# Substitutions in a minibinder against an addiction module antitoxin

The target is an addiction module antitoxin from Bacillota, or possibly one domain of it.

Target sequence: MKMKYRIEYEKSCVKYLKKLDKNTQIRIINAINQLPFGDIKRLQGSTEDYRLRVGQYRVIFSRYEEELLVKIIQISPRGQIYK

Starting minibinder: MFVFISYFLNLLDEIQKNNPSLYNSIKSQMESYRKGKGKAKAKTKEDEIAAAIVGGILLAAEIEGDMDSEEKKDLLDIFLNYMDSKEEEAKKKQ

Modelled complex:
Amino acid sequence: MKMKYRIEYEKSCVKYLKKLDKNTQIRIINAINQLPFGDIKRLQGSTEDYRLRVGQYRVIFSRYEEELLVKIIQISPRGQIYK
Amino acid sequence: MFVFISYFLNLLDEIQKNNPSLYNSIKSQMESYRKGKGKAKAKTKEDEIAAAIVGGILLAAEIEGDMDSEEKKDLLDIFLNYMDSKEEEAKKKQ
């Protein structure tokens, strides 16, 4: 990992992470820190938006290659039933 | 509004390896802010450096991240949990 992305979190993601149990919180943070590696897919119809899968959770992020920047937009459970 | 969490986590990892005294001072400053007591009294040079680091992190969260006092407490909890996790991991290497 010779290039390091700046990773910024939407503050709502900070609030969401705080509600999770400590082990899950740390797993998600560690997975985010390794971006752009990991279980990622580009969101359909987007040029900069991606999904990172971490266990039962997904992380929506935007990747800005020219700035070496990743913005964490949303963290949510996968397959959420109630909306 | 966005917060540069990963930069500070990487910094904490390096400090834990290279300067445990500073690492412990940073943890103490974060705990003091988390309790609503603000900056802890600096007794050593490491305490002074730690206070500057934690104060800077919280100022950036307020100004760049537009975080209020409760949101900053959430941020501190995340950092403290991360530090506890890394300390537990370091114990396994003994």

All structures and effects on binding described here are computed predictions, not measurements.

## The first strand and the surroundings of target Lys11

The first candidate, M67W/E71Q, scores far below the starting design. Originally, binder Met67, in a loop, lies against target Lys11 and Val14, while Glu71 in binder helix 4 forms a salt bridge with the same lysine. The variant cannot be placed reliably on the target, perhaps because of the bulky indole, the lost charge or both.

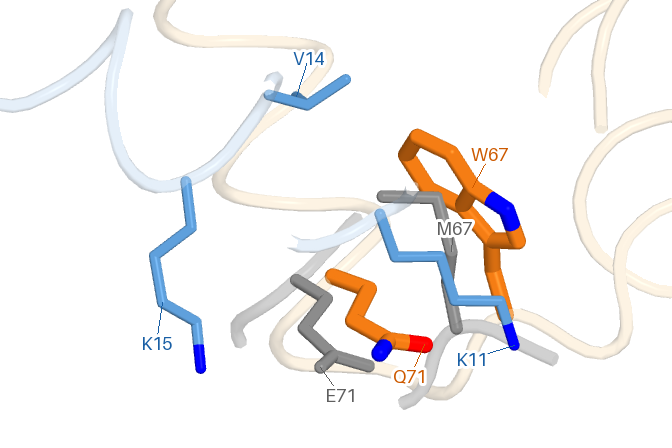
M67W/E71Q beside target Lys11, Val14 and Lys15, with old side chains in gray, new ones in orange and target residues in blue. Here and below, any dashes link polar atoms that lie close in one sampled model; the text counts only contacts that most of the models share.

N10W, in binder helix 1, scores level with the start and is not kept. The asparagine only grazes target Lys4, whereas the tryptophan rests against it, but the added contact brings no predicted benefit.

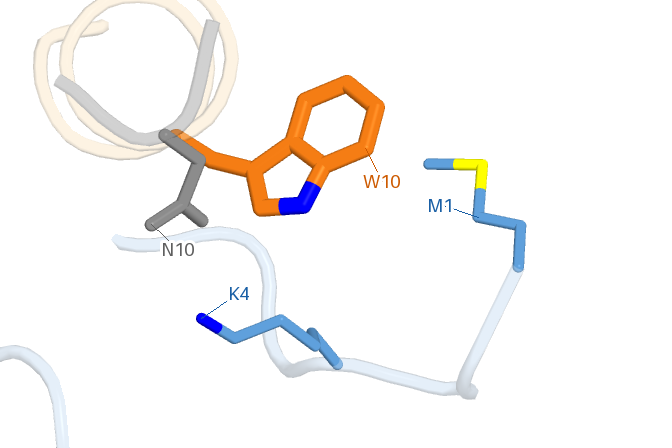
N10W with target Met1 and Lys4.

V3L/D74E is far inferior to the start by the score. In the binder's first strand, Leu3 retains the backbone hydrogen bond to target Tyr9. In helix 4, Glu74 stays against target Lys18 and gains a salt bridge to target Lys15, as does binder Glu71. These apparently favorable contacts do not explain the decline.

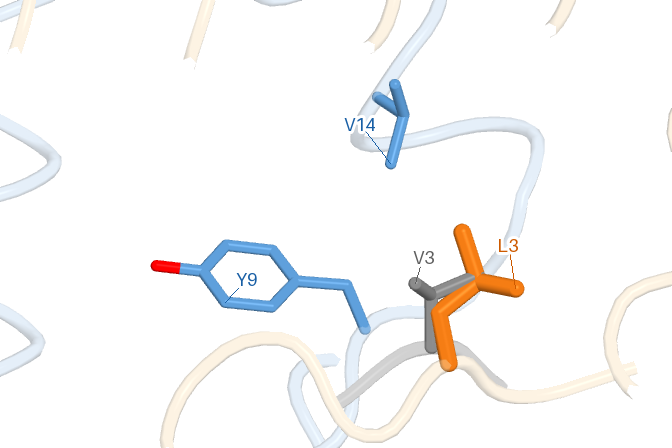
V3L with target Tyr9 and Val14.

M1Q/I5M is predicted to stabilize the complex and becomes the best design so far. Binder Gln1 keeps the backbone hydrogen bond to target Lys11. Met5, in helix 1, lies against target Tyr9 as isoleucine did and adds a backbone hydrogen bond to target Ile7, while binder Tyr82 gains contact with target Ile29. An unbranched residue at position 5 may let the backbones pair more closely, although neither substitution is tested alone.

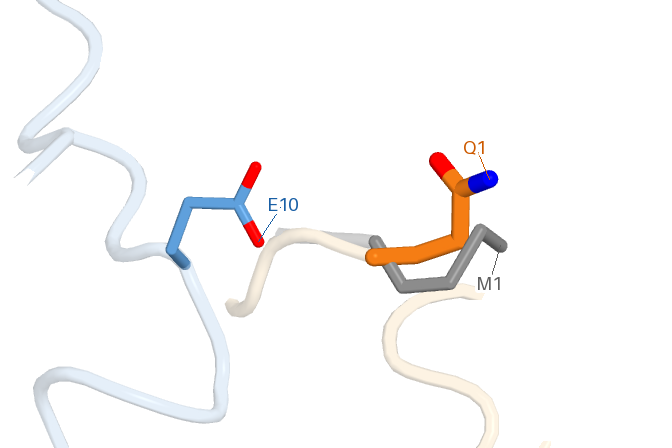
M1Q with target Glu10.

## Helix 4 and the binder's loops

T44S/N81S scores below the best design so far. Binder loop position 44 has no stable target contact with either residue. Ser81 in helix 4, like the asparagine, touches target Lys22 and hydrogen-bonds to target Gln25. Binder Arg34 now approaches the like-charged target Lys18, so repulsion could contribute, as could the shorter reach of serine.

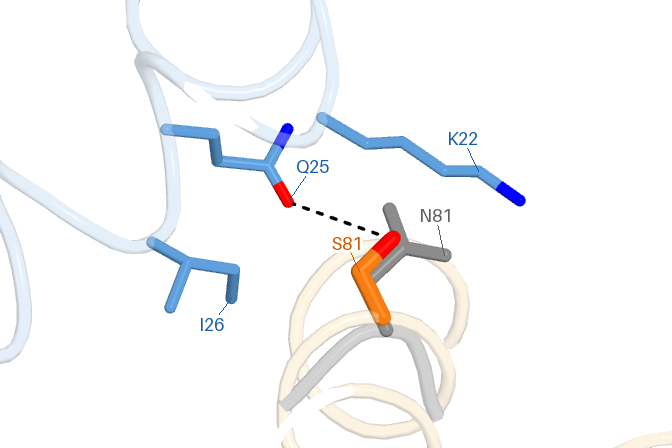
N81S with target Lys22, Gln25 and Ile26.

Q1F/E71K is predicted to destabilize the complex severely. Before the change, binder Gln1 and Glu71 both hold target Lys11, through a backbone hydrogen bond and a salt bridge respectively; afterward, no dependable binding arrangement emerges. Placing one lysine opposite another is a plausible cause, though the terminal phenylalanine may share responsibility.

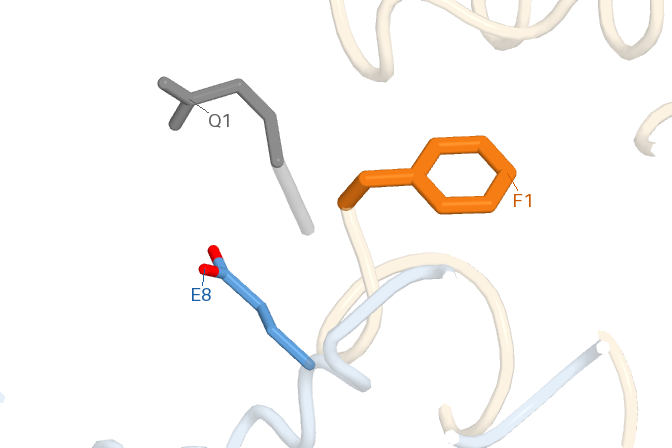
Q1F overlaid on the earlier design's pose, with target Glu8.

E71Q/I78T also scores far below the best design so far, and its position on the target is uncertain. Glutamine removes the charge that pairs with target Lys11, and threonine puts a hydroxyl group where binder Ile78 met the nonpolar target Val14. Every candidate that replaces Glu71 fares very poorly, which suggests that its salt bridge matters, but each carries a second substitution.

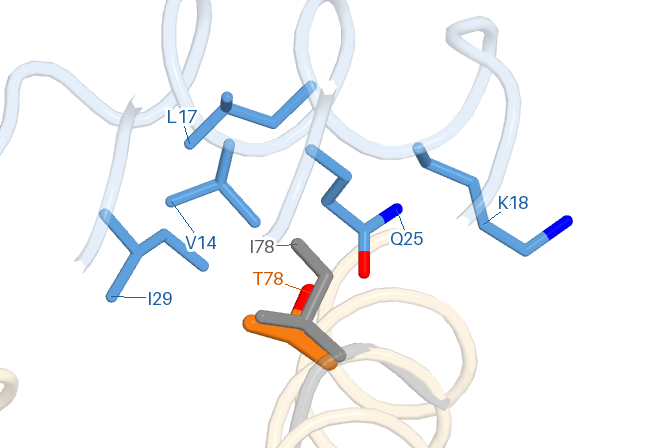
I78T overlaid on the earlier design's pose, with target Val14, Leu17, Lys18, Gln25 and Ile29.

K86R leaves the score essentially unchanged and is set aside. Binder Lys86, farther along helix 4, only brushes target Asn30, and arginine finds no lasting partner. Little effect is expected from exchanging positive residues at the edge of an interface.

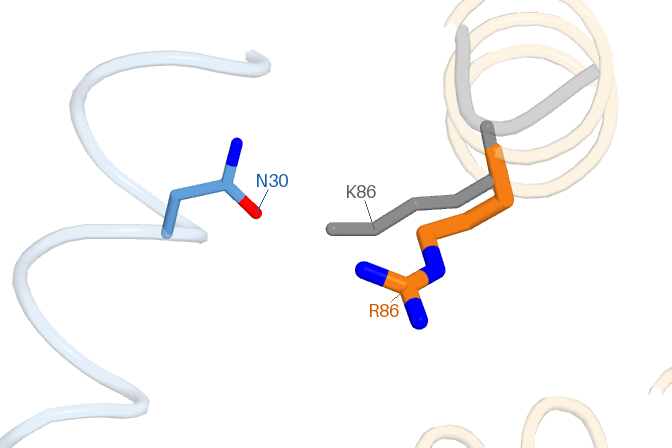
K86R with target Asn30.

By the score, D66E/N81S is far inferior to the best design so far. Binder loop residue 66 keeps its backbone hydrogen bond to target Lys11, and binder Ile78 gains contact with target Leu17. Ser81 still touches target Lys22 but this time loses the hydrogen bond to target Gln25. Both candidates containing Ser81 score lower, so asparagine probably fits this target helix better.

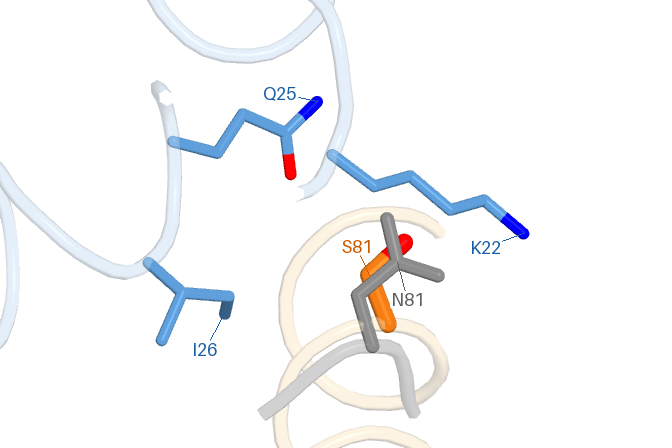
N81S alongside target Lys22, Gln25 and Ile26.

## Helix 1, the strand and the nonpolar contacts

L9M scores above the best design so far and is carried forward. In binder helix 1, Leu9 makes only glancing contact with target Ile29 and Asn33, whereas Met9 settles against that isoleucine. Binder Asn10 also gains a hydrogen bond to target Lys4. The improvement belongs to this single substitution, probably because the longer, flexible methionine reaches a nonpolar surface that leucine hardly covers.

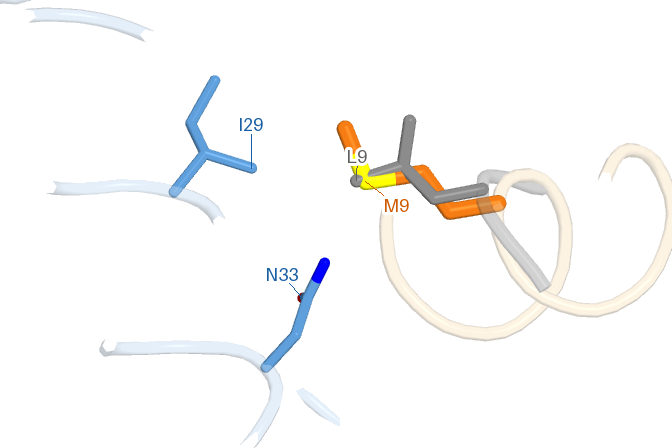
L9M with target Ile29 and Asn33.

V3F/I78V is superior by the score, and both substitutions join M1Q/I5M/L9M. Binder Phe3 preserves the backbone hydrogen bond to target Tyr9, while the contact of residue 78 shifts from target Val14 to Lys18. Binder Asp66 gains a salt bridge to target Lys11, and binder Asn81 a hydrogen bond to the backbone of target Lys22. In exchange, binder Phe4 loses contact with target Glu8, and binder Asp84 its salt bridge to target Lys22. Enlarging one side chain while trimming another may reseat the binder, but their contributions cannot be separated.

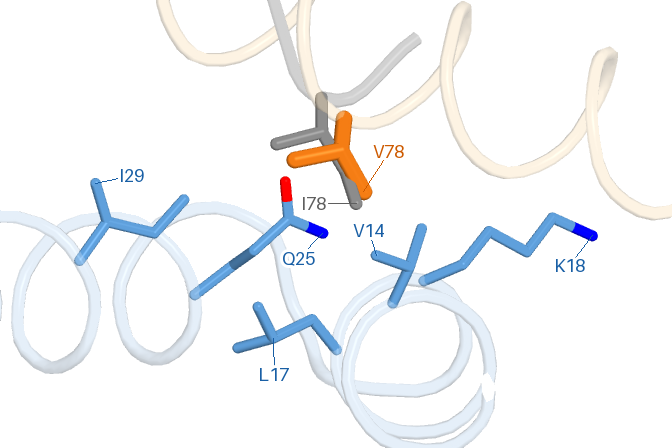
I78V with target Val14, Leu17, Lys18, Gln25 and Ile29.

F2H/M5Y is predicted to destabilize this new complex greatly, and no trustworthy bound structure results. Binder Phe2 had covered target Glu8, Tyr9, Glu10, Lys71 and Ile73, a broad strand surface that the smaller, more polar histidine may suit poorly. Tyrosine may also be too bulky where binder Met5 adjoins target Ile7 and Tyr9.

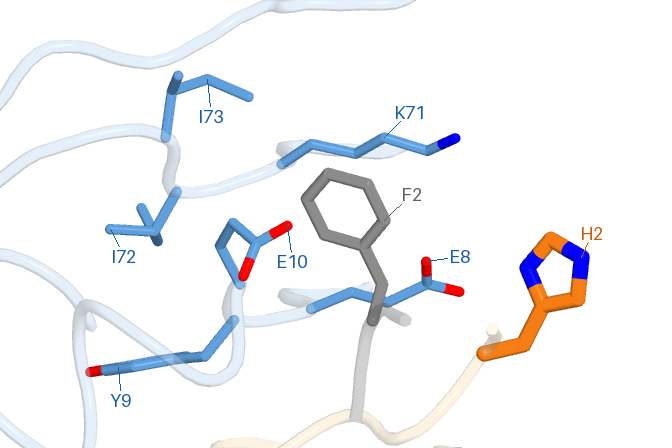
F2H overlaid on the earlier design's pose, with target Glu8, Tyr9, Glu10, Lys71, Ile72 and Ile73.

## The end of helix 4 and the loop preceding it

A90F scores on a par with the best design so far and is not adopted. Near the end of binder helix 4, neither alanine nor phenylalanine makes persistent contact with the target, so the ring apparently has nothing to engage.

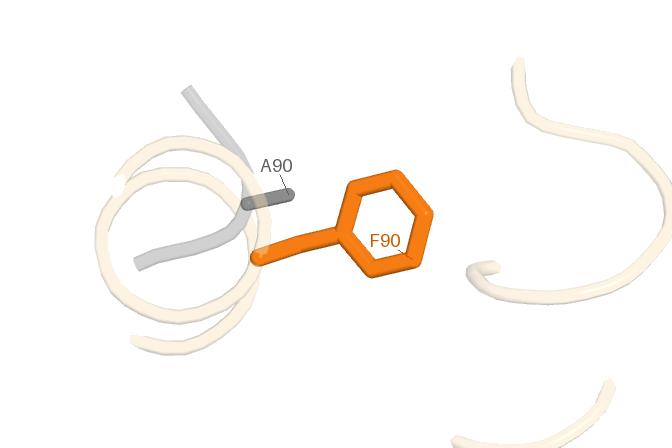
A90F, with no target residue near enough to be drawn.

With D47E/D66E, the score again stays about the same, and neither substitution is retained. Position 47 in binder helix 3 has no consistent target partner. Binder Glu66 keeps the backbone hydrogen bond to target Lys11 but loses the salt bridge made by aspartate, suggesting that this bridge contributes little.

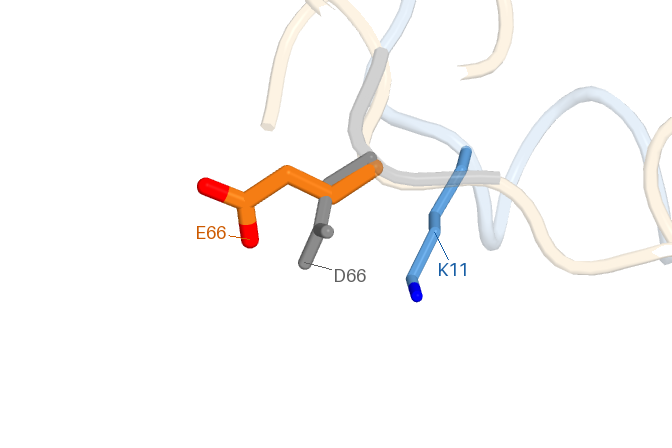
D66E with target Lys11.

## Side chains facing the target's helices and strands

M9V scores below the best design so far. Binder Val9 loses methionine's contact with target Ile29 and only skims target Asn33. Binder Asn81 also gives up its hydrogen bond to target Lys22 and its contact with target Ile26. A salt bridge from binder Asp77 to target Lys18 and contact between binder Tyr82 and target Ile26 evidently do not compensate. Together with leucine, valine points to a need for reach at position 9.

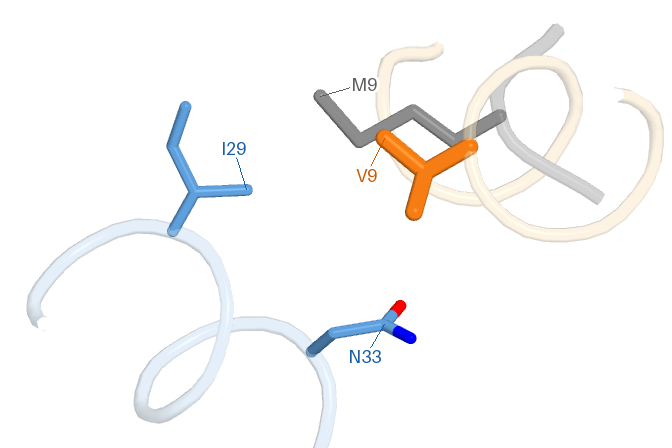
M9V with target Ile29 and Asn33.

F3G/M5Q is far inferior by the score, and its binding mode is unresolved. Binder Phe3 and Met5 had paired with the backbones of target Tyr9 and Ile7. Glycine may make the strand too flexible to hold that pairing, while glutamine puts a polar amide where methionine lay against the target's tyrosine.

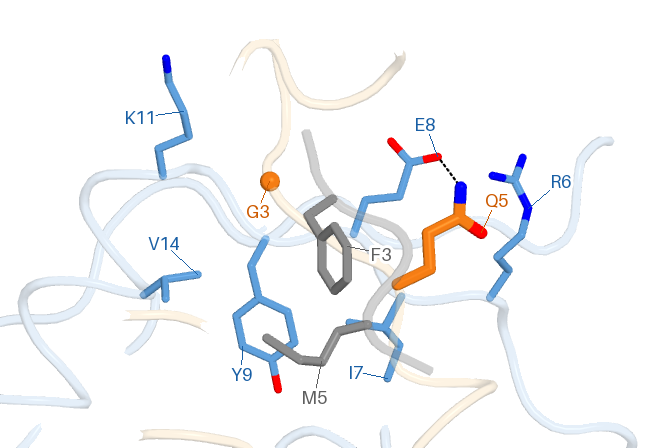
F3G/M5Q with target Arg6, Ile7, Glu8, Tyr9, Lys11 and Val14.

F2L/V78W is predicted to destabilize the complex sharply, again leaving the binder without a well-defined placement. Leucine removes the aromatic ring that spans the target's strands, and tryptophan may crowd the space beside target Lys18 that valine occupied. Either could account for the loss.

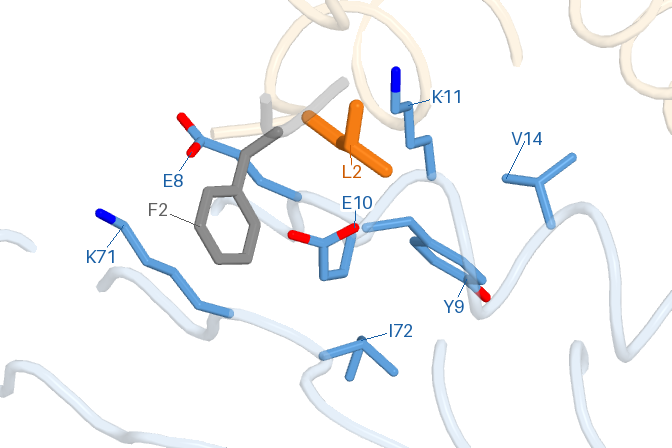
F2L overlaid on the earlier design's pose, with target Glu8, Tyr9, Glu10, Lys11, Val14, Lys71 and Ile72.

## The interface as a whole

The best design overall carries M1Q/V3F/I5M/L9M/I78V. It scores far above the start, and its interface is predicted with confidence.

Final sequence: QFFFMSYFMNLLDEIQKNNPSLYNSIKSQMESYRKGKGKAKAKTKEDEIAAAIVGGILLAAEIEGDMDSEEKKDLLDVFLNYMDSKEEEAKKKQ

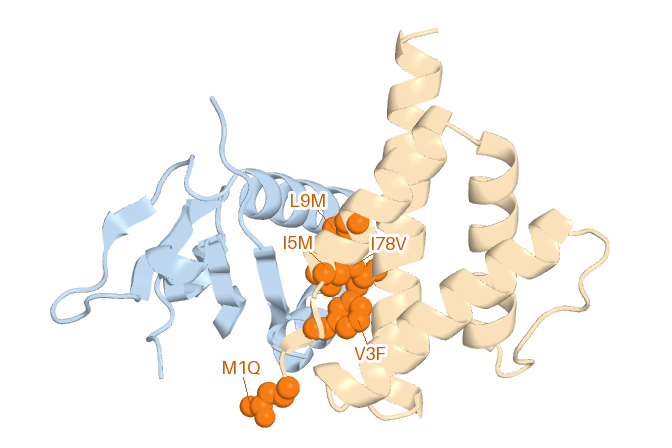
The final complex, with the target in pale blue, the binder in pale orange and side chains that differ from the start as orange spheres.

The predictions favor a binder whose N-terminal segment pairs with the backbone of target Ile7 and Tyr9 and covers the neighboring surface with nonpolar side chains. The preferred combination has phenylalanines at binder positions 2 and 3 and a flexible methionine at 5. The clearest single preference is for methionine at binder position 9, long enough to reach target Ile29.

In helix 4, the predictions favor an acidic residue at 71 opposite target Lys11, a compact nonpolar residue at 78, and asparagine at 81 to hydrogen-bond with target Lys22 and Gln25. They disfavor shortening residue 9 and, on the evidence of paired substitutions only, replacing Phe2, Glu71 or Asn81, or introducing glycine at 3, tyrosine or glutamine at 5, or threonine or tryptophan at 78. Larger side chains at binder positions 10, 86 and 90 bring no predicted gain, and extra salt bridges do not by themselves ensure one.